# A nanobody against an aspartate-rich helix of a Rhodopseudomonas HTH protein

At the center of this site is an aspartate on a helix, with side chains from two nanobody loops converging on it. It belongs to the target, an HTH araC/xylS-type domain-containing protein from Rhodopseudomonas. All structures and binding effects described here are computed, and none is measured.

Target sequence: MFLGDPVRPKPPRRYQIDDVCDYILANLDQKLTLSDLEPISGLSSRVLQYAFRERFGCSPMQWVNDQRLEQVRALIQGAPPGSRVSAIASAYFSNLGDFAQRYRRRFGELPSVTMERRRTK

Starting nanobody, numbered sequentially rather than by an antibody scheme: QVQLVESGGGVVQTGDSLMLSCTVSGHTDSIYAAGWFRQTPRKQREFVAAIRWRSGIAIYGNSVKGRFTVSRDNAKNMVYLRMNSLKPEDTAVYFCAVEKSYSLSFRYEEGYDYWGQGTQVTVSS

Predicted structure:
Amino acid sequence: MFLGDPVRPKPPRRYQIDDVCDYILANLDQKLTLSDLEPISGLSSRVLQYAFRERFGCSPMQWVNDQRLEQVRALIQGAPPGSRVSAIASAYFSNLGDFAQRYRRRFGELPSVTMERRRTK
Amino acid sequence: QVQLVESGGGVVQTGDSLMLSCTVSGHTDSIYAAGWFRQTPRKQREFVAAIRWRSGIAIYGNSVKGRFTVSRDNAKNMVYLRMNSLKPEDTAVYFCAVEKSYSLSFRYEEGYDYWGQGTQVTVSS
């Protein structure tokens, strides 16, 4: 390591990030932290953050939240009559008000609107 | 180029267990994932489980998580689905499939290149 050269970790191999993504998708309903992801890939949290920014334009934990939103939306769309948004969402989010705001930001409508629209189909 | 044959289906009772097998043959040198899907006559094909060929990381559909286990044997090119605590709602034709190109879509039908013909599982009440 030379003075004057910024030290940059080598880019991870594609499969290391693929394994993390696969693990996240397998565990969306569980608590997930950056430190949980390190043994999956053998990469430090710092390297993971860099890699997710480069590949997805967001942090790993932002990516987790995005995948949880997608999963909840899919569950709402397939939900039987009488289902409640809060029951579906609470498996993935602890703060339901924050969930609803994030959901609207991502999908352009509140989760209740998605639920009502699936009923009129 | 790749052929898949499911076996192990049958008629069982609520609460029973059943093991499905899928033999993968042909050009098996670049399998990225194997998956199980199921279909009833009036519904679209439903994702059941999938496993990454290299890492063994498995993903399950919400309706089967905790009851079903997917596994694979790379040396024998076999994929398995162990189904425990079966319910009438699990009655379906079960298909195995393989993905020959990596994708994050391996819980969706369009991520899979080759499909078996299916095996019937019927769970009586």

That aspartate is the target's Asp22. From the binder's CDR2, Arg52 forms a salt bridge with it and Ile57 rests against it, while from CDR3, Tyr102 hydrogen-bonds to it and Phe106 packs against it. Nearby, the binder's Arg54 pairs with the target's Asp19, and its Leu104 sits against the target's Cys21, Phe56 and Trp63.

Each variant carries one swap in the binder and is compared with the template, meaning the best design so far.

## The margins of the CDR loops

Assuming the binder acquires the swap Ser101 to Thr, the complex is predicted to be far less stable. Ser101, in CDR3, has no lasting contact with the target, yet with threonine the binder cannot be placed reliably. The contacts do not explain this, though a branched side chain might disturb the loop beside Tyr102.

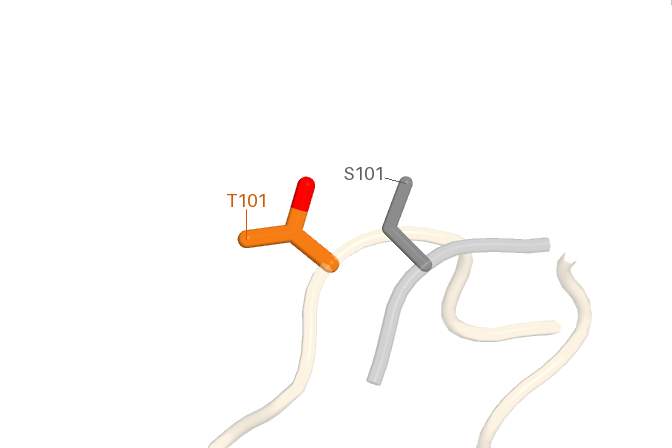
Ser101 to Thr, with the old side chain gray and the new one orange; target residues, blue in these close-ups, are too distant to appear here. The close-ups each come from a single predicted structure, whose polar contacts are dashed; only those that persist from model to model count as bonds in the text.

With Ser55 changed to Lys in CDR2, predicted binding appears greatly diminished. The serine only grazes the target's Asp19, and the lysine variant finds no convincing docking position. Lysine would seem a natural partner for aspartate, but Arg54 already serves Asp19, and another long cation may crowd or repel it.

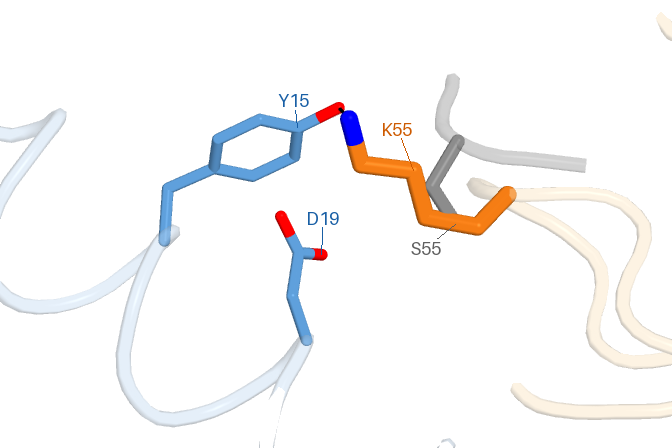
Ser55 to Lys, shown with the target's Tyr15 and Asp19.

Against the template, the Ala58 to Gly variant is predicted to be much the weaker binder. Ala58 just brushes the target's Ala26, and with glycine the binding mode becomes uncertain. So light a contact hardly accounts for that; perhaps glycine loosens the backbone between the binder's Ile57 and Ile59.

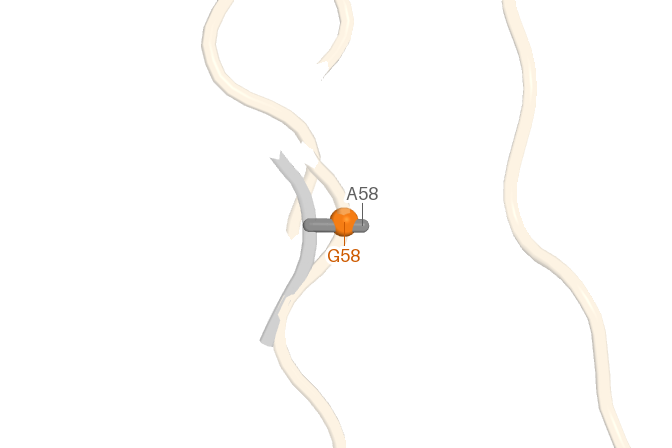
Ala58 to Gly, with the variant laid onto the earlier design's pose and no target residue near enough to draw.

The model says that Glu110 to Ser strengthens the interface. Neither side chain at this CDR3 position makes a persistent contact with the target, so the gain seems indirect. Removing a negative charge may ease the approach to an acidic surface. Ser110 is carried forward in the template.

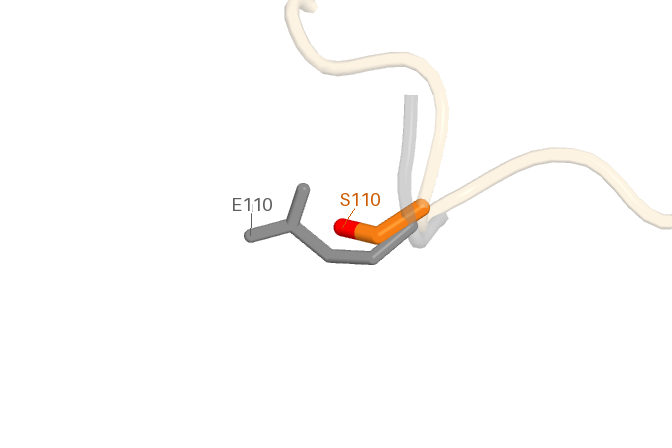
Glu110 to Ser, with no target residue close enough to be shown.

## The CDR2 arginines

With Arg52 swapped to Gly, the modelled interaction is severely undermined. Arginine both lies against the target's Asp22 and balances its charge. Glycine can do neither, which probably explains why no dependable complex emerges.

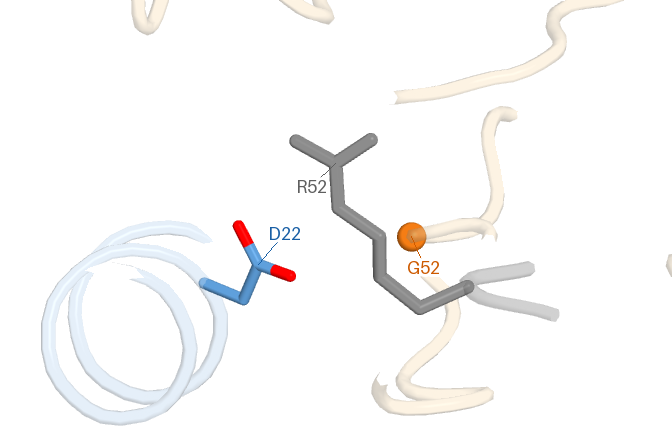
Arg52 to Gly, beside the target's Asp22.

If the binder takes on Arg54 to Gly, the complex is expected to be much less stable. Arg54 leans on the target's Tyr15 and forms a salt bridge with Asp19, whereas glycine keeps no regular contact. An arginine can offer a flat face to a ring and a charge to a carboxylate, and losing both is the likely cost.

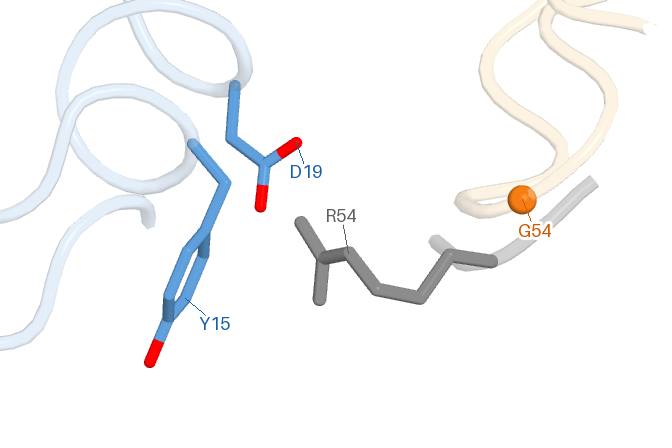
Arg54 to Gly, with the target's Tyr15 and Asp19.

## Around Asp22 and along the helix

In the presence of Phe106 to Trp, computed binding appears greatly enhanced. Both rings pack against the target's Asp22, and in the variant the binder's Tyr102 packs against it too. I infer that the broader indole fills the space better and helps settle Tyr102. Trp106 joins Ser110 in the template.

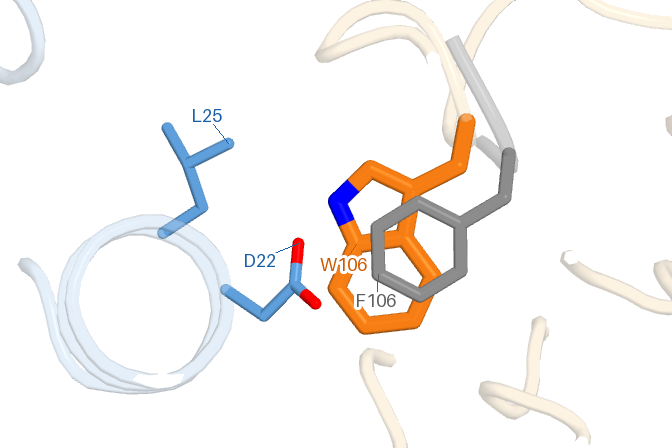
Phe106 to Trp, shown with the target's Asp22 and Leu25.

Compared with this new template, the Arg52 to Asn variant is predicted to bind far more weakly. The arginine's salt bridge and packing with the target's Asp22 give way to an unsettled binding mode. Asparagine can donate hydrogen bonds, but it is short and neutral, so polarity alone seems insufficient.

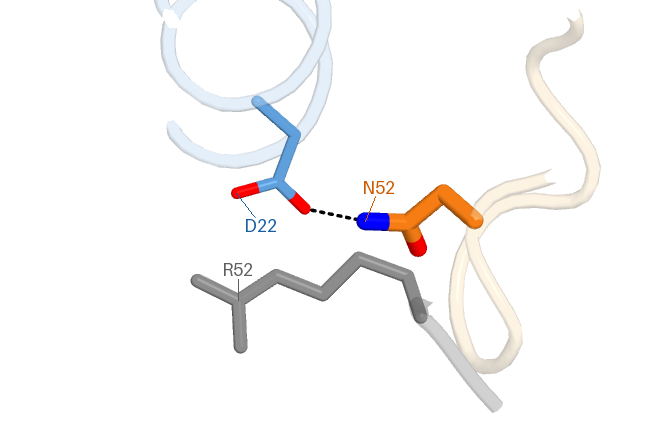
Arg52 to Asn, next to the target's Asp22.

In the model, Ile59 to Gln weakens the interface sharply. In the template, this CDR2 isoleucine covers the target's Leu25 and Ala26. The variant docks differently, with the glutamine only skimming the target's Gln71. A polar amide is probably a poor match for that small hydrophobic patch.

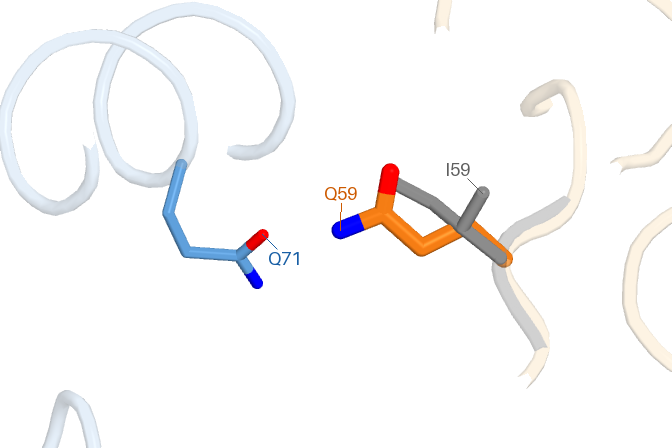
Ile59 to Gln, with the old binder laid onto the new pose and the target's Gln71 drawn.

The swap Tyr102 to Leu is predicted to undermine the interaction badly. Tyr102 packs against the target's Asp18 and Asp22, and hydrogen-bonds to Asp22 and to the backbone of Asp18. With leucine, the model reaches no trustworthy arrangement, presumably because both the flat ring and its hydroxyl are gone.

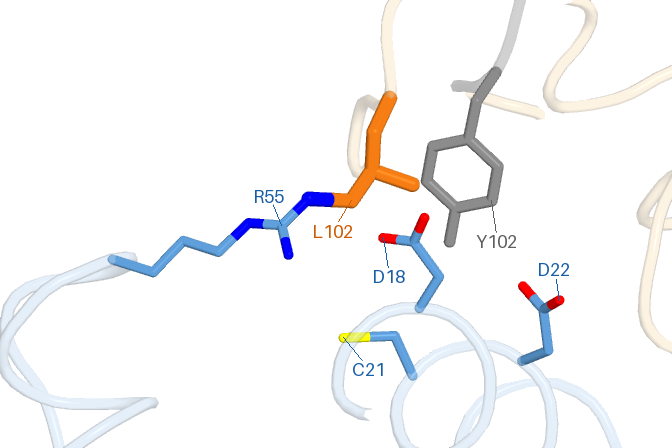
Tyr102 to Leu, among the target's Asp18, Cys21, Asp22 and Arg55.

## The Tyr15 and Asp19 edge

Should the binder acquire Arg54 to Thr, the modelled complex will be less stable. Threonine holds neither the target's Tyr15 nor Asp19, and the binder's Ile57 also loses its packing against Asp19. The penalty is milder than with glycine, although the templates differ. Both results suggest that this position needs reach and positive charge.

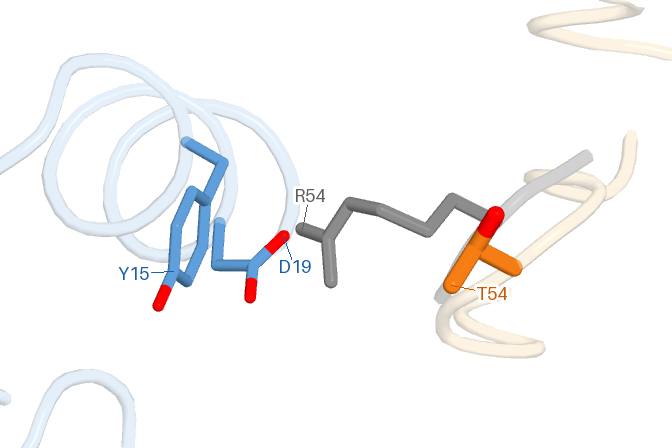
Arg54 to Thr, shown with the target's Tyr15 and Asp19.

## The side chains that meet Asp22

With Trp106 changed to His, predicted binding appears much diminished. Tryptophan packs against the target's Asp22, while the histidine variant has no well-defined placement. Imidazole retains a ring NH but is smaller and more polar, which suggests that a broad hydrophobic surface matters here.

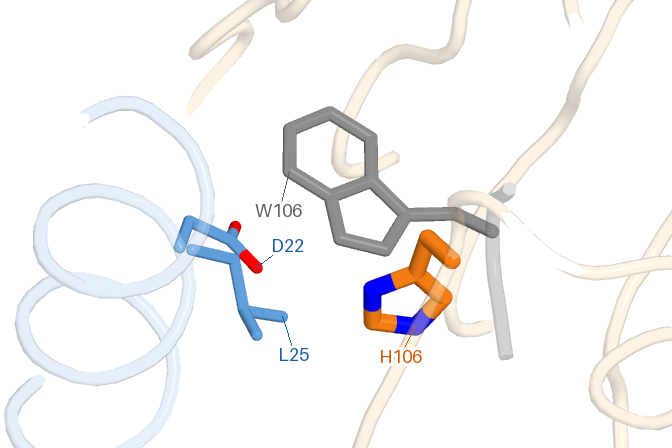
Trp106 to His, with the target's Asp22 and Leu25.

Next to the template, the Trp106 to Tyr variant is predicted to be a far weaker binder. Tyr106 hydrogen-bonds to the target's Asp22 and packs against Leu25. Meanwhile, the binder's Tyr102 loses both its hydrogen bond and its packing with Asp22, and picks up a hydrogen bond to Asp18. The tyrosines may be competing for the same carboxylate: a new hydrogen bond can be a poor trade when it displaces an established one.

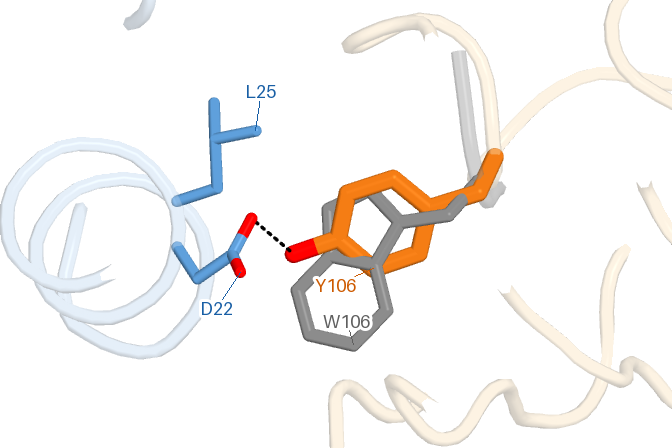
Trp106 to Tyr, beside the target's Asp22 and Leu25.

According to the model, Arg52 to Tyr greatly weakens the interface. Tyrosine has bulk and a hydrogen-bond donor but cannot replace the salt bridge to the target's Asp22, and the docking becomes unreliable. Glycine, asparagine and tyrosine differ widely in size, so the missing charge is the simplest shared explanation.

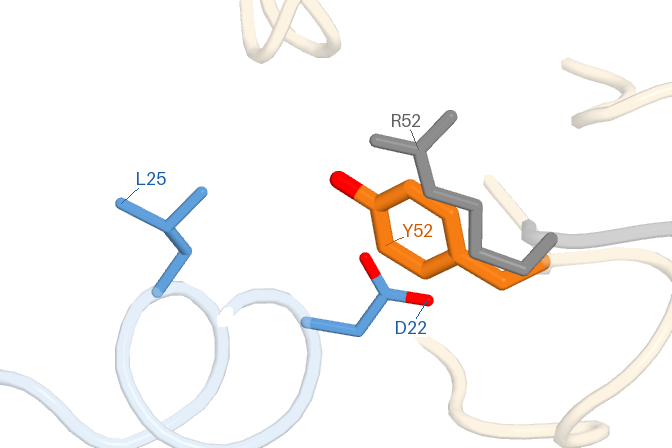
Arg52 to Tyr, shown with the target's Asp22 and Leu25.

Owing to Tyr102 to Phe, the computed interaction is heavily undermined. The ring still packs against the target's Asp18, but the hydrogen bonds and the packing against Asp22 disappear. In CDR2, Ile57 also comes away from the target's Asp19, and Ile59 from Leu25. Only the hydroxyl has been removed, so it seems to help seat both loops on the helix.

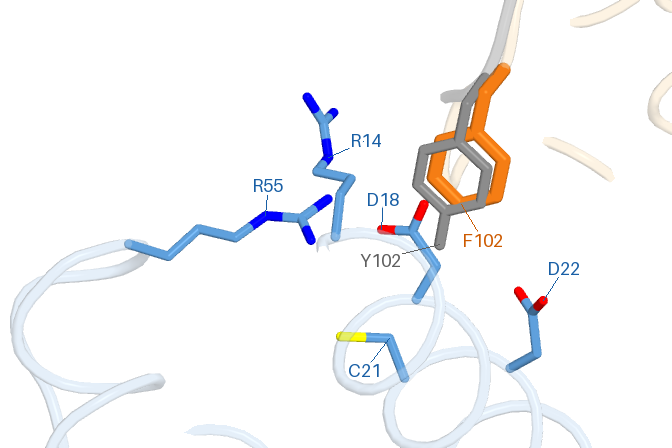
Tyr102 to Phe, among the target's Arg14, Asp18, Cys21, Asp22 and Arg55.

Assuming the swap Ile57 to Arg, the predicted complex is far less stable. Ile57 lies against the target's Asp19 and Asp22, and with arginine no credible docked structure is found. Those aspartates already pair with the binder's Arg52 and Arg54, so another arginine may add crowding and repulsion where a compact side chain fits.

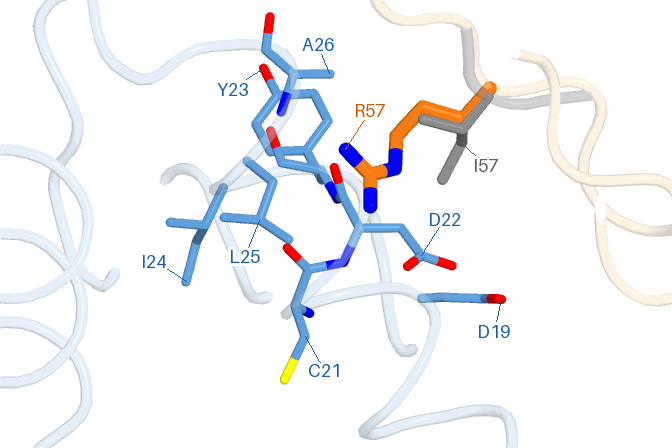
Ile57 to Arg, with the variant laid onto the earlier design's pose and the target's Asp19, Asp22 and neighboring helix residues drawn.

## What this target wants

The best design overall carries Glu110 to Ser and Phe106 to Trp. It is predicted to bind far better than the starting nanobody, with a confidently modelled interface.

Final sequence: QVQLVESGGGVVQTGDSLMLSCTVSGHTDSIYAAGWFRQTPRKQREFVAAIRWRSGIAIYGNSVKGRFTVSRDNAKNMVYLRMNSLKPEDTAVYFCAVEKSYSLSWRYESGYDYWGQGTQVTVSS

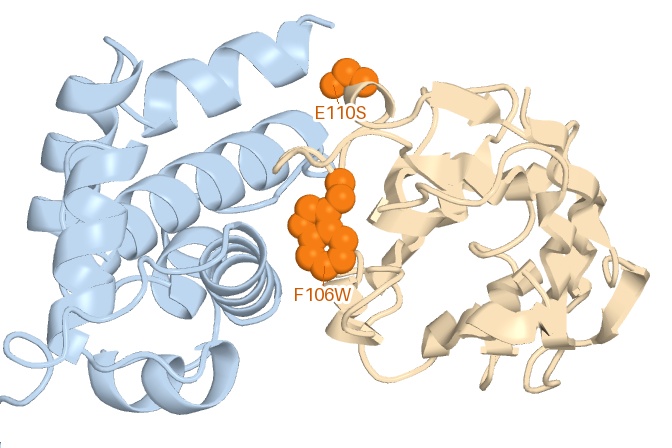
The whole final complex, with the target pale blue, the binder pale orange and the side chains that differ from the start as orange spheres.

The predictions favor a binder that surrounds the target's Asp22 with complementary chemistry: arginine at binder position 52 for charge, tyrosine at 102 for its ring and hydroxyl, tryptophan at 106 for broad packing, and a compact isoleucine at 57. On either side, they favor arginine at 54 to reach the target's Tyr15 and Asp19, and hydrophobic isoleucine at 59 to cover Leu25 and Ala26. Away from direct contact, serine is preferred to glutamate at 110.

In the final model, the binder's Leu104 also packs against the target's Cys21, Leu25, Phe56 and Trp63, its Lys65 pairs with Asp29, and its Arg107 hydrogen-bonds to Gln71. No variant tests these positions.

The predictions argue against neutral replacements for Arg52 or Arg54, smaller rings at 106, a polar amide at 59, and loss of the hydroxyl at 102. Acidic as the helix is, they also disfavor extra positive charge at 55 or 57. Even Ser101 and Ala58, which make little or no contact, are best left as they are, since a methyl group added to the first or taken from the second costs a great deal in the model.